Shaping a nanobody against an archaeal WYL domain protein

The target is a WYL domain-containing protein from the Methanosarcinales archaeon ANME-2c ERB4, and the sequence used here may be just one domain of it.

Target sequence: MNARICDVIRDRKIIRFSYSGGFRKVEPFCHGISTVGNDMLRGWQIDGYSESGKPQGWKLFRVDMIPRLTITDEAFEGRRPGYTPKDSAMTTVYCHV

The binder is a nanobody with this starting sequence: QVKLEESGGGSVQTGGSLRLTCAASGRTSSLGVMGWFRQAPGKEREFVSGITSDGRPAGYADSVKGRFTISRDNAKNTVDLQMNSLKPEDTAIYYCAAEPVNAGSPYPDDYDYWGQGTQVTVSS

The predicted pose of the binder on its target:
Amino acid sequence: MNARICDVIRDRKIIRFSYSGGFRKVEPFCHGISTVGNDMLRGWQIDGYSESGKPQGWKLFRVDMIPRLTITDEAFEGRRPGYTPKDSAMTTVYCHV
Amino acid sequence: QVKLEESGGGSVQTGGSLRLTCAASGRTSSLGVMGWFRQAPGKEREFVSGITSDGRPAGYADSVKGRFTISRDNAKNTVDLQMNSLKPEDTAIYYCAAEPVNAGSPYPDDYDYWGQGTQVTVSS
């Protein structure tokens, strides 16, 4: 469980971080543990790199692959299409929008 | 770049068995979960089963538990799905999929690499 990630989810703050392939700008929605025991972040990527070529939309990030995140002063509403706090990629959800 | 190729599909009668194989090639050392999705006509693509990079099953759909077994051979870069006690409801195109983070997600959008699919048809 990563307390900084839960803080930005609770406070609805947009975050930026370096991740595989480049920088990401993300609205963090849900933080939990995957079925295989890795801490994950579900976020709506606003901008940045995408391996699939879809730079906007839902992404699932492995928290231990985020070396350093920057908390911006920008807030987000916390509403995006298809969001559910009961994320089926996670066996336990620590915190969510 | 990773390429996934499925094999082993075909037609069987209810109660029969099939074994699907997915062969991965390219930069396979960075893969996490490999697994299987299926899509029946008129339905959305659904998760069937996945297996982690260290060979532990990451999950089974409720509809296949006890009947399907996933396994992985990292020396051959293959993942197999043994399908037993097949039912007409198992009729679908079966797709191999892979993702690099070992998440084990049931959502197709969380997977970066996909095969072309192999048809499985189970007749009454």
């Amino acid at each position: 469980m990563n307390a900084r990630i839960c803080d930005v989810i609770r406070d609805r703050k947009i975050i930026r971080f370096s991740y595989s392939g480049g920088f990401r700008k993300v609205e963090p929605f849900c933080h939990g543990i995957s079925t295989v025991g890795n801490d994950m972040l579900r976020g709506w990527q606003i901008d940045g790199y995408s391996e699939s070529g879809k730079p906007q939309g839902w992404k699932l990030f492995r928290v231990d692959m985020i070396p350093r995140l920057t908390i911006t002063d920008e807030a987000f509403e916390g509403r995006r299409p298809g969001y559910t706090p009961k994320d089926s990629a996670m066996t336990t959800v620590y915190c969510h929008v | 770049q990773v390429k996934l190729e499925e094999s082993g599909g075909g037609s069987v009668q209810t109660g029969g068995s099939l074994r699907l194989t997915c062969a991965a090639s390219g930069r396979t050392s960075s893969l996490g979960v490999m697994g299987w999705f299926r899509q029946a006509p008129g339905k959305e693509r659904e998760f069937v089963s996945g297996i982690t990079s260290d060979g532990r099953p990451a999950g089974y759909a409720d509809s296949v538990k006890g009947r399907f077994t996933i396994s992985r051979d990292n020396a051959k870069n293959t993942v197999d799905l043994q399908m037993n006690s097949l039912k007409p409801e198992d009729t679908a195109i079966y797709y191999c999929a892979a993702e690099p983070v070992n998440a084990g997600s049931p959502y197709p959008d969380d997977y970066d690499y996909w095969g072309q699919g192999t048809q499985v048809t189970v007749s009454s």

The site combines strand residues, including the target's Y19, M40, R42, L60 and R62, with loops around T35, E51 and S88. Numbering runs sequentially along each chain, not by an antibody scheme.

All structures and binding outcomes here are predicted, not measured. Each round makes one or more swaps in the nanobody and compares the result with the reference, the best design so far.

What does Y107F do in the CDR3 loop? Computed binding goes down. The tyrosine rests against the target's S88 and hydrogen bonds to it, including to its backbone. Phenylalanine keeps the ring but lacks the hydroxyl, and the variant has no reliable pose to show what else changes.

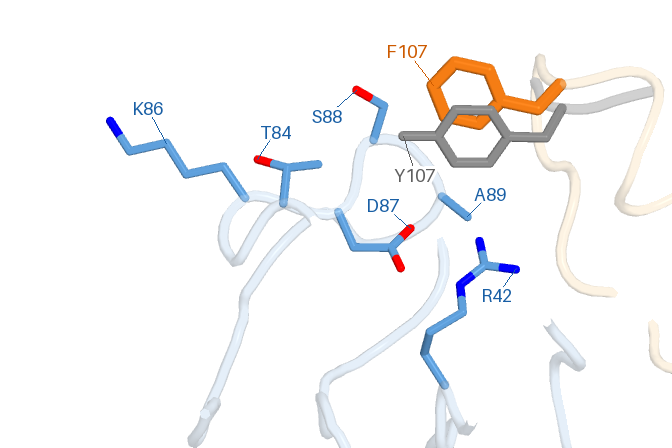
Y107F near the target's R42, D87, S88 and A89, with the old side chain gray, the new one orange and target residues blue. Here and below, any dashes link polar atoms that lie close in one sampled model; the text follows the consensus of the predictions, so the two can differ.

How does P100V fare, earlier in CDR3? Predicted affinity increases, and this becomes the reference. Neither residue holds a steady contact, but neighboring V101 now also packs against the target's L60 and F61, while S105 loses its packing on the target's A89. Removing proline's backbone constraint may let the loop settle differently.

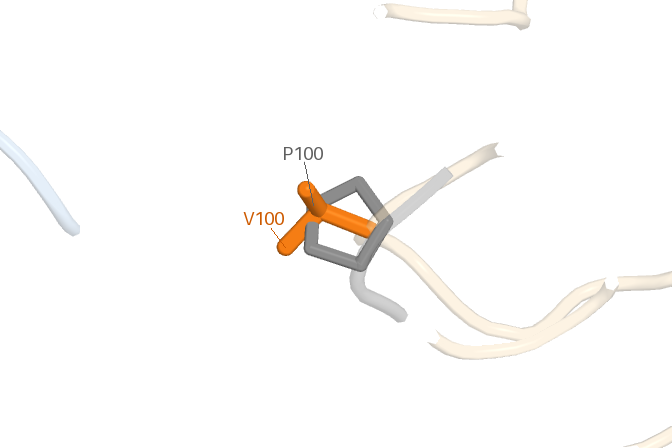
P100V, with no target residue close enough to draw.

What about D112P, near the end of CDR3? It ranks far lower and cannot be placed with confidence. The aspartate has no consistent target contact, so the cost may lie in loop shape: proline restricts the backbone and removes its hydrogen bond donor.

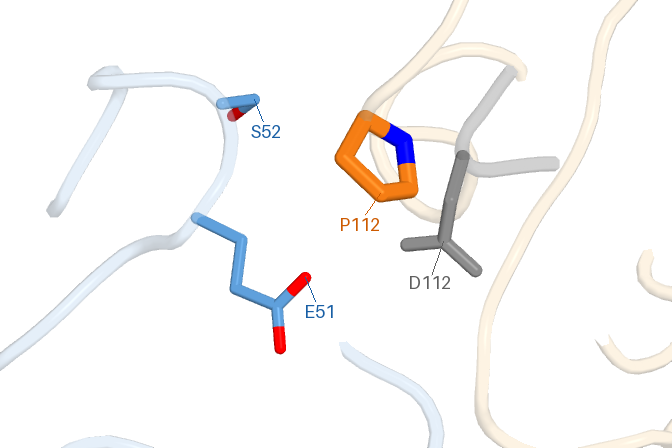
D112P beside the target's E51 and S52.

What happens with Y107A? Computed binding is about unchanged, and the reference stays. Tyrosine lies along the target's D87, S88 and A89, whereas alanine only grazes S88. Elsewhere, S105 regains the target's A89, P106 loses it, and D110 stops packing on the target's L60. Tyrosine's hydrogen bonds thus look dispensable, so the missing hydroxyl alone cannot explain the phenylalanine result.

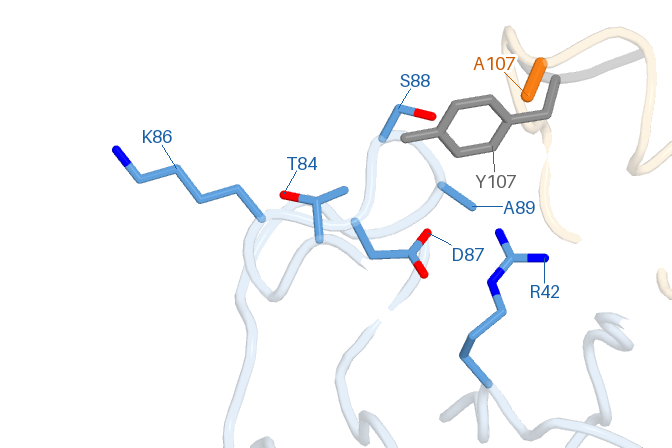
Y107A near the target's R42, D87, S88 and A89.

How does G104Y, in the middle of CDR3, compare? Predicted affinity decreases sharply, with no dependable pose. The glycine just brushes the target's T35 and V36. A ring may not fit there, or the turn may need backbone angles that glycine adopts most easily.

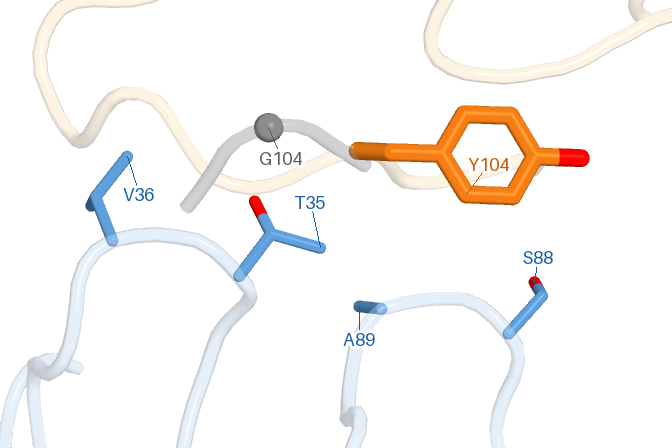
G104Y with the target's T35, V36, S88 and A89.

What comes of pairing V101S/D112P? The design ranks far lower and has no convincing pose. Valine had been packing against the target's M40, L60, F61 and R62, but D112P causes a large drop by itself, so this round says little about the serine.

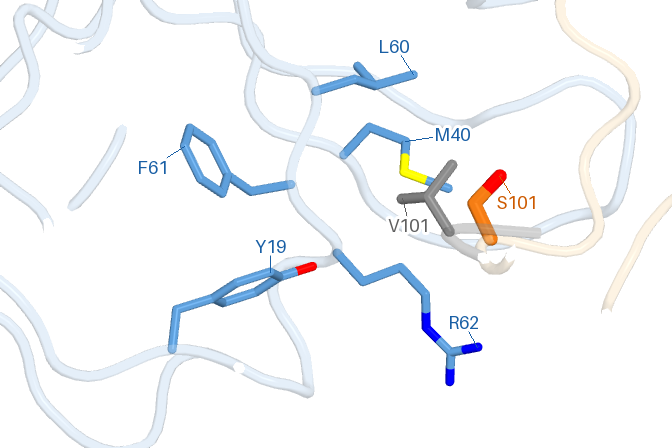
V101S laid onto the earlier design's pose, with the target's Y19, M40, L60, F61 and R62.

Does S105E change things? Computed binding goes down steeply, and the pose becomes uncertain. The serine makes only glancing contact with the target's L60 and A89. Glutamate brings length and charge to those nonpolar neighbors, and either could be the problem.

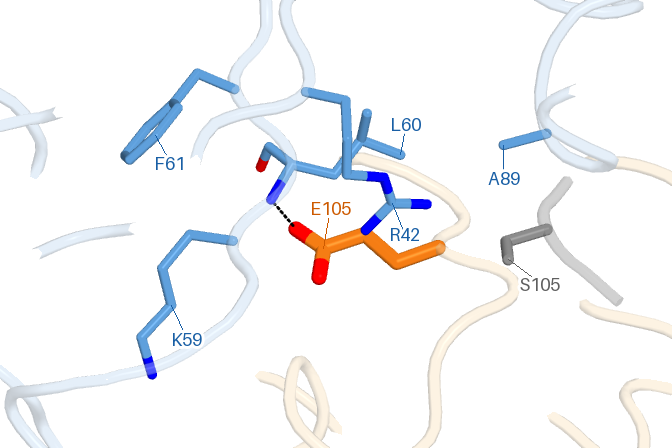
S105E among the target's R42, K59, L60 and A89.

And the shorter acid, S105D? It too ranks far lower, without a trustworthy pose. Since both acids fare badly, a negative charge near the target's L60 and A89 is a plausible cause, though both are also larger than serine.

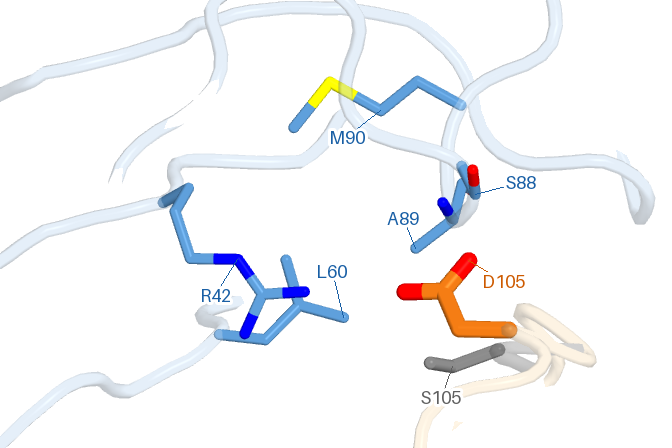
S105D laid onto the earlier design's pose, with the target's R42, L60, S88 and A89.

Where does A103Q leave the design? Predicted affinity decreases greatly, and no clear pose emerges. The alanine packs against the target's M40 while its backbone hydrogen bonds to the target's T35. Such a close approach may leave little room for a long polar side chain.

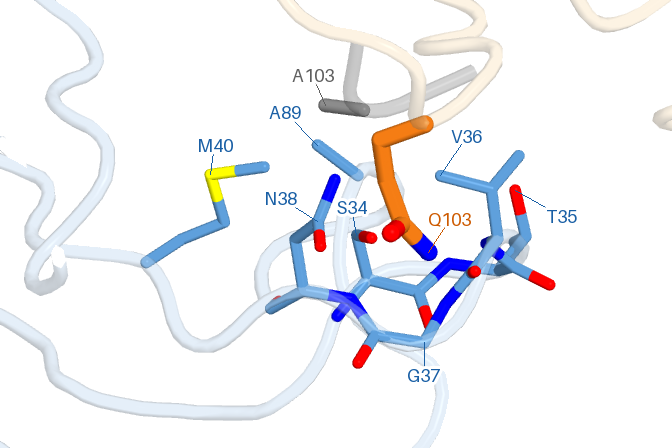
A103Q laid onto the earlier design's pose, with the target's S34, T35, N38 and M40.

What about N102Q, which adds one methylene next door? Computed binding goes down. Both residues hydrogen bond through their backbone to the target's N38, so the contacts do not explain the drop.

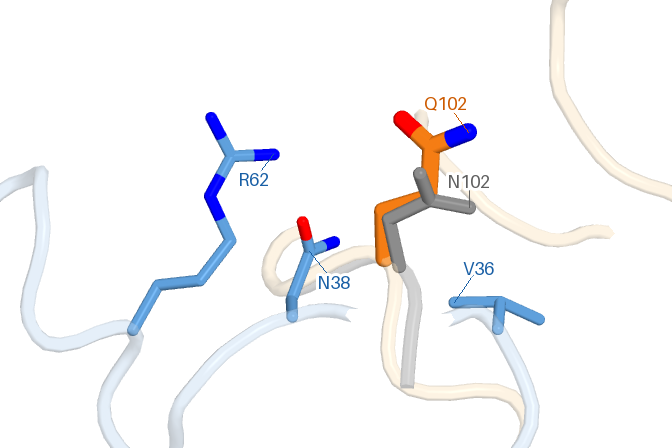
N102Q with the target's V36, N38 and R62.

How does P106R turn out? It ranks much lower, with its placement unresolved. The proline sits against the target's S88 and A89. Arginine replaces a compact, rigid ring with a flexible charged chain, which may cost both that fit and the loop's shape.

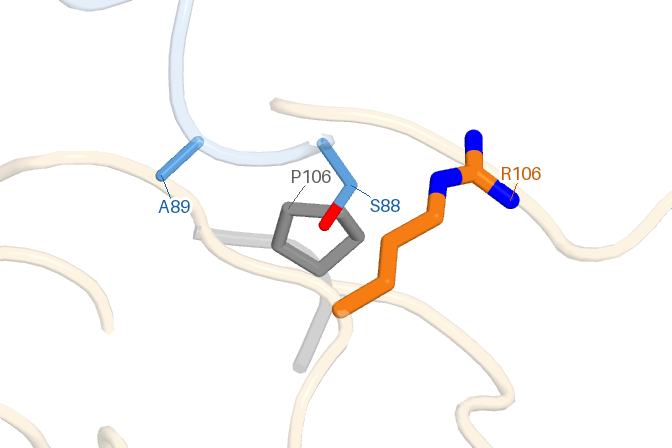
P106R beside the target's S88 and A89.

What does V33Y/Y107R do, changing CDR1 and CDR3 together? Predicted affinity increases, giving a new reference. Y33 packs against the target's V36, which valine scarcely reached. R107 trades tyrosine's contacts for a salt bridge with the target's D87, although it also sits near the like charge of the target's R42. S105 again packs on the target's A89. Both swaps make chemical sense, but neither is tested alone, so the credit cannot be divided.

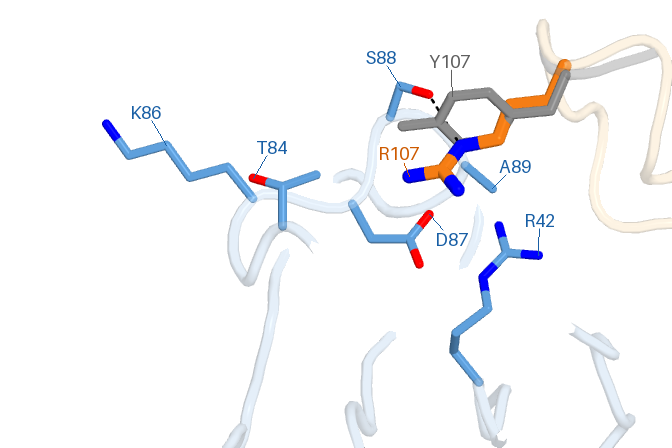
Y107R near the target's R42, D87, S88 and A89.

How does V101S do by itself on this reference? Computed binding goes up, and the swap is kept. Valine's packing on the target's M40 and R62 gives way to hydrogen bonds with the target's Y19 and L60 backbone, plus one from serine's own backbone to R62. This spot seems to offer polar partners that valine's side chain cannot use.

The loop's other contacts shift too. A103 gains packing on the target's L60 and D112 on its E51, while A103 loses its backbone bond to the target's T35 and S105 its packing on A89.

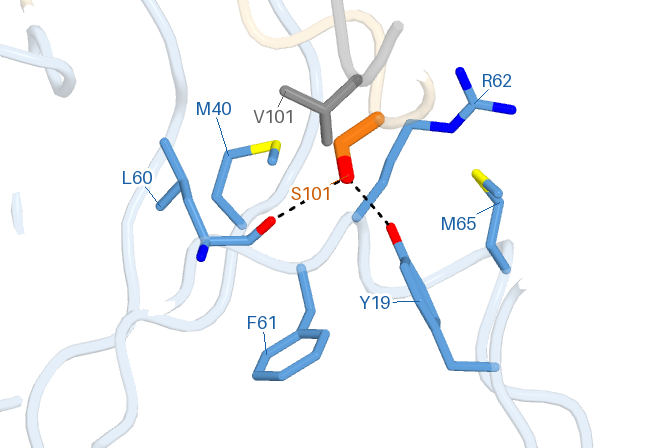
V101S with the target's Y19, M40, L60, F61 and R62.

What is the effect of A58P in CDR2? It ranks higher and becomes the reference. Neither residue has a lasting target contact at this stage, but the nanobody's nearby R56 gains hydrogen bonds to the target's V36 backbone and N38. Proline may stiffen CDR2 in a shape that presents this arginine well.

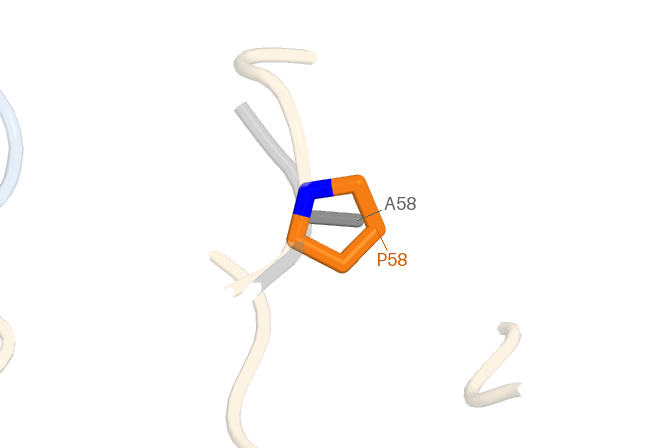
A58P, with no target residue near enough to draw.

And D110W, back in CDR3? Predicted affinity decreases sharply, leaving no credible pose. The aspartate forms a salt bridge with the target's R42 and packs on its L60. Tryptophan cannot supply that charge and needs far more room. The acid may also help offset the repulsion between the nanobody's R107 and the target's R42.

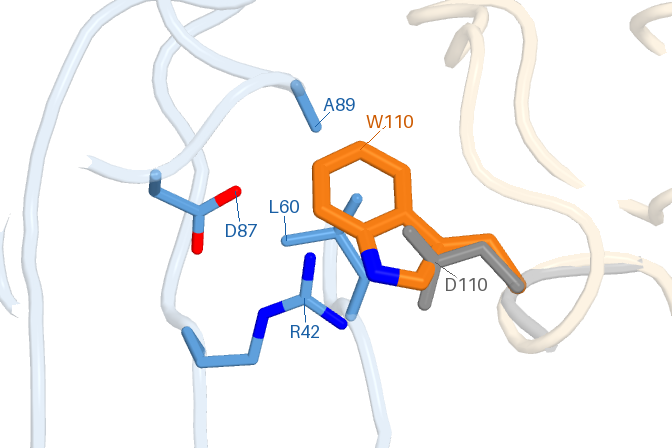
D110W laid onto the earlier design's pose, with the target's R42, L60, D87 and A89.

How does A103Q fare in the updated loop? Computed binding again goes far down. Glutamine keeps alanine's backbone hydrogen bond to the target's S34 and its packing on M40 and L60, and even adds a hydrogen bond to the L60 backbone. Those contacts do not account for the loss, but large drops in both backgrounds suggest crowding or a cost to burying the amide.

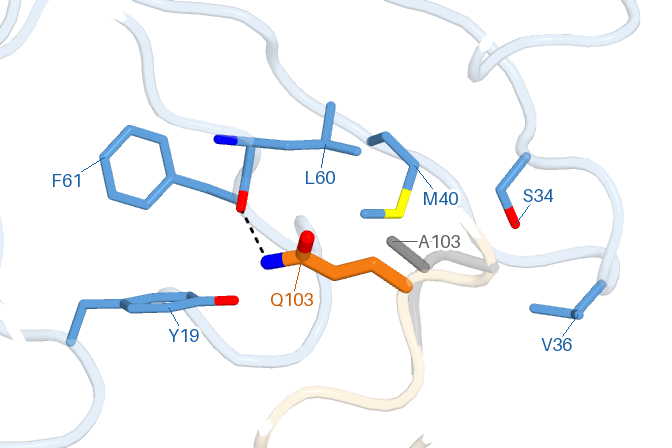
A103Q with the target's Y19, S34, M40 and L60.

The best design overall carries V33Y/A58P/P100V/V101S/Y107R. It ranks far higher than the start, and its predicted interface is confident.

Final sequence: QVKLEESGGGSVQTGGSLRLTCAASGRTSSLGYMGWFRQAPGKEREFVSGITSDGRPPGYADSVKGRFTISRDNAKNTVDLQMNSLKPEDTAIYYCAAEVSNAGSPRPDDYDYWGQGTQVTVSS

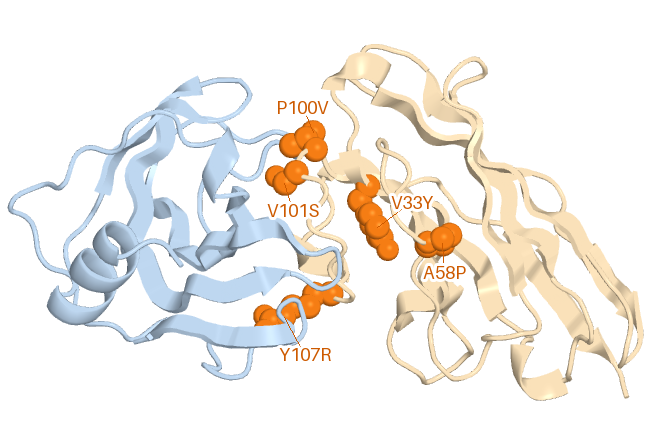
The final complex, with the target pale blue, the nanobody pale orange and side chains that differ from the start as orange spheres.

For this target, the predictions favor a CDR3 with mostly small side chains and a backbone that comes close. Serine at 101 hydrogen bonds to the target's Y19, while the backbones of N102, A103 and G104 bond to its N38, S34 and T35. Alanine at 103 fits against the target's M40 and L60, and proline at 106 against its S88 and A89. The favored charges are aspartate at 110 for the target's R42 and, less certainly, arginine at 107 for its D87.

Around this core, the nanobody's Y33 and T52 pack on the target's V36, and its R56 hydrogen bonds to V36 and N38, apparently helped by proline at 58. V100, D112 and Y113 meet the target's E51. The predictions argue against glutamine at 102 or 103, tyrosine at 104, acids at 105, arginine at 106, phenylalanine at 107, tryptophan at 110 and proline at 112.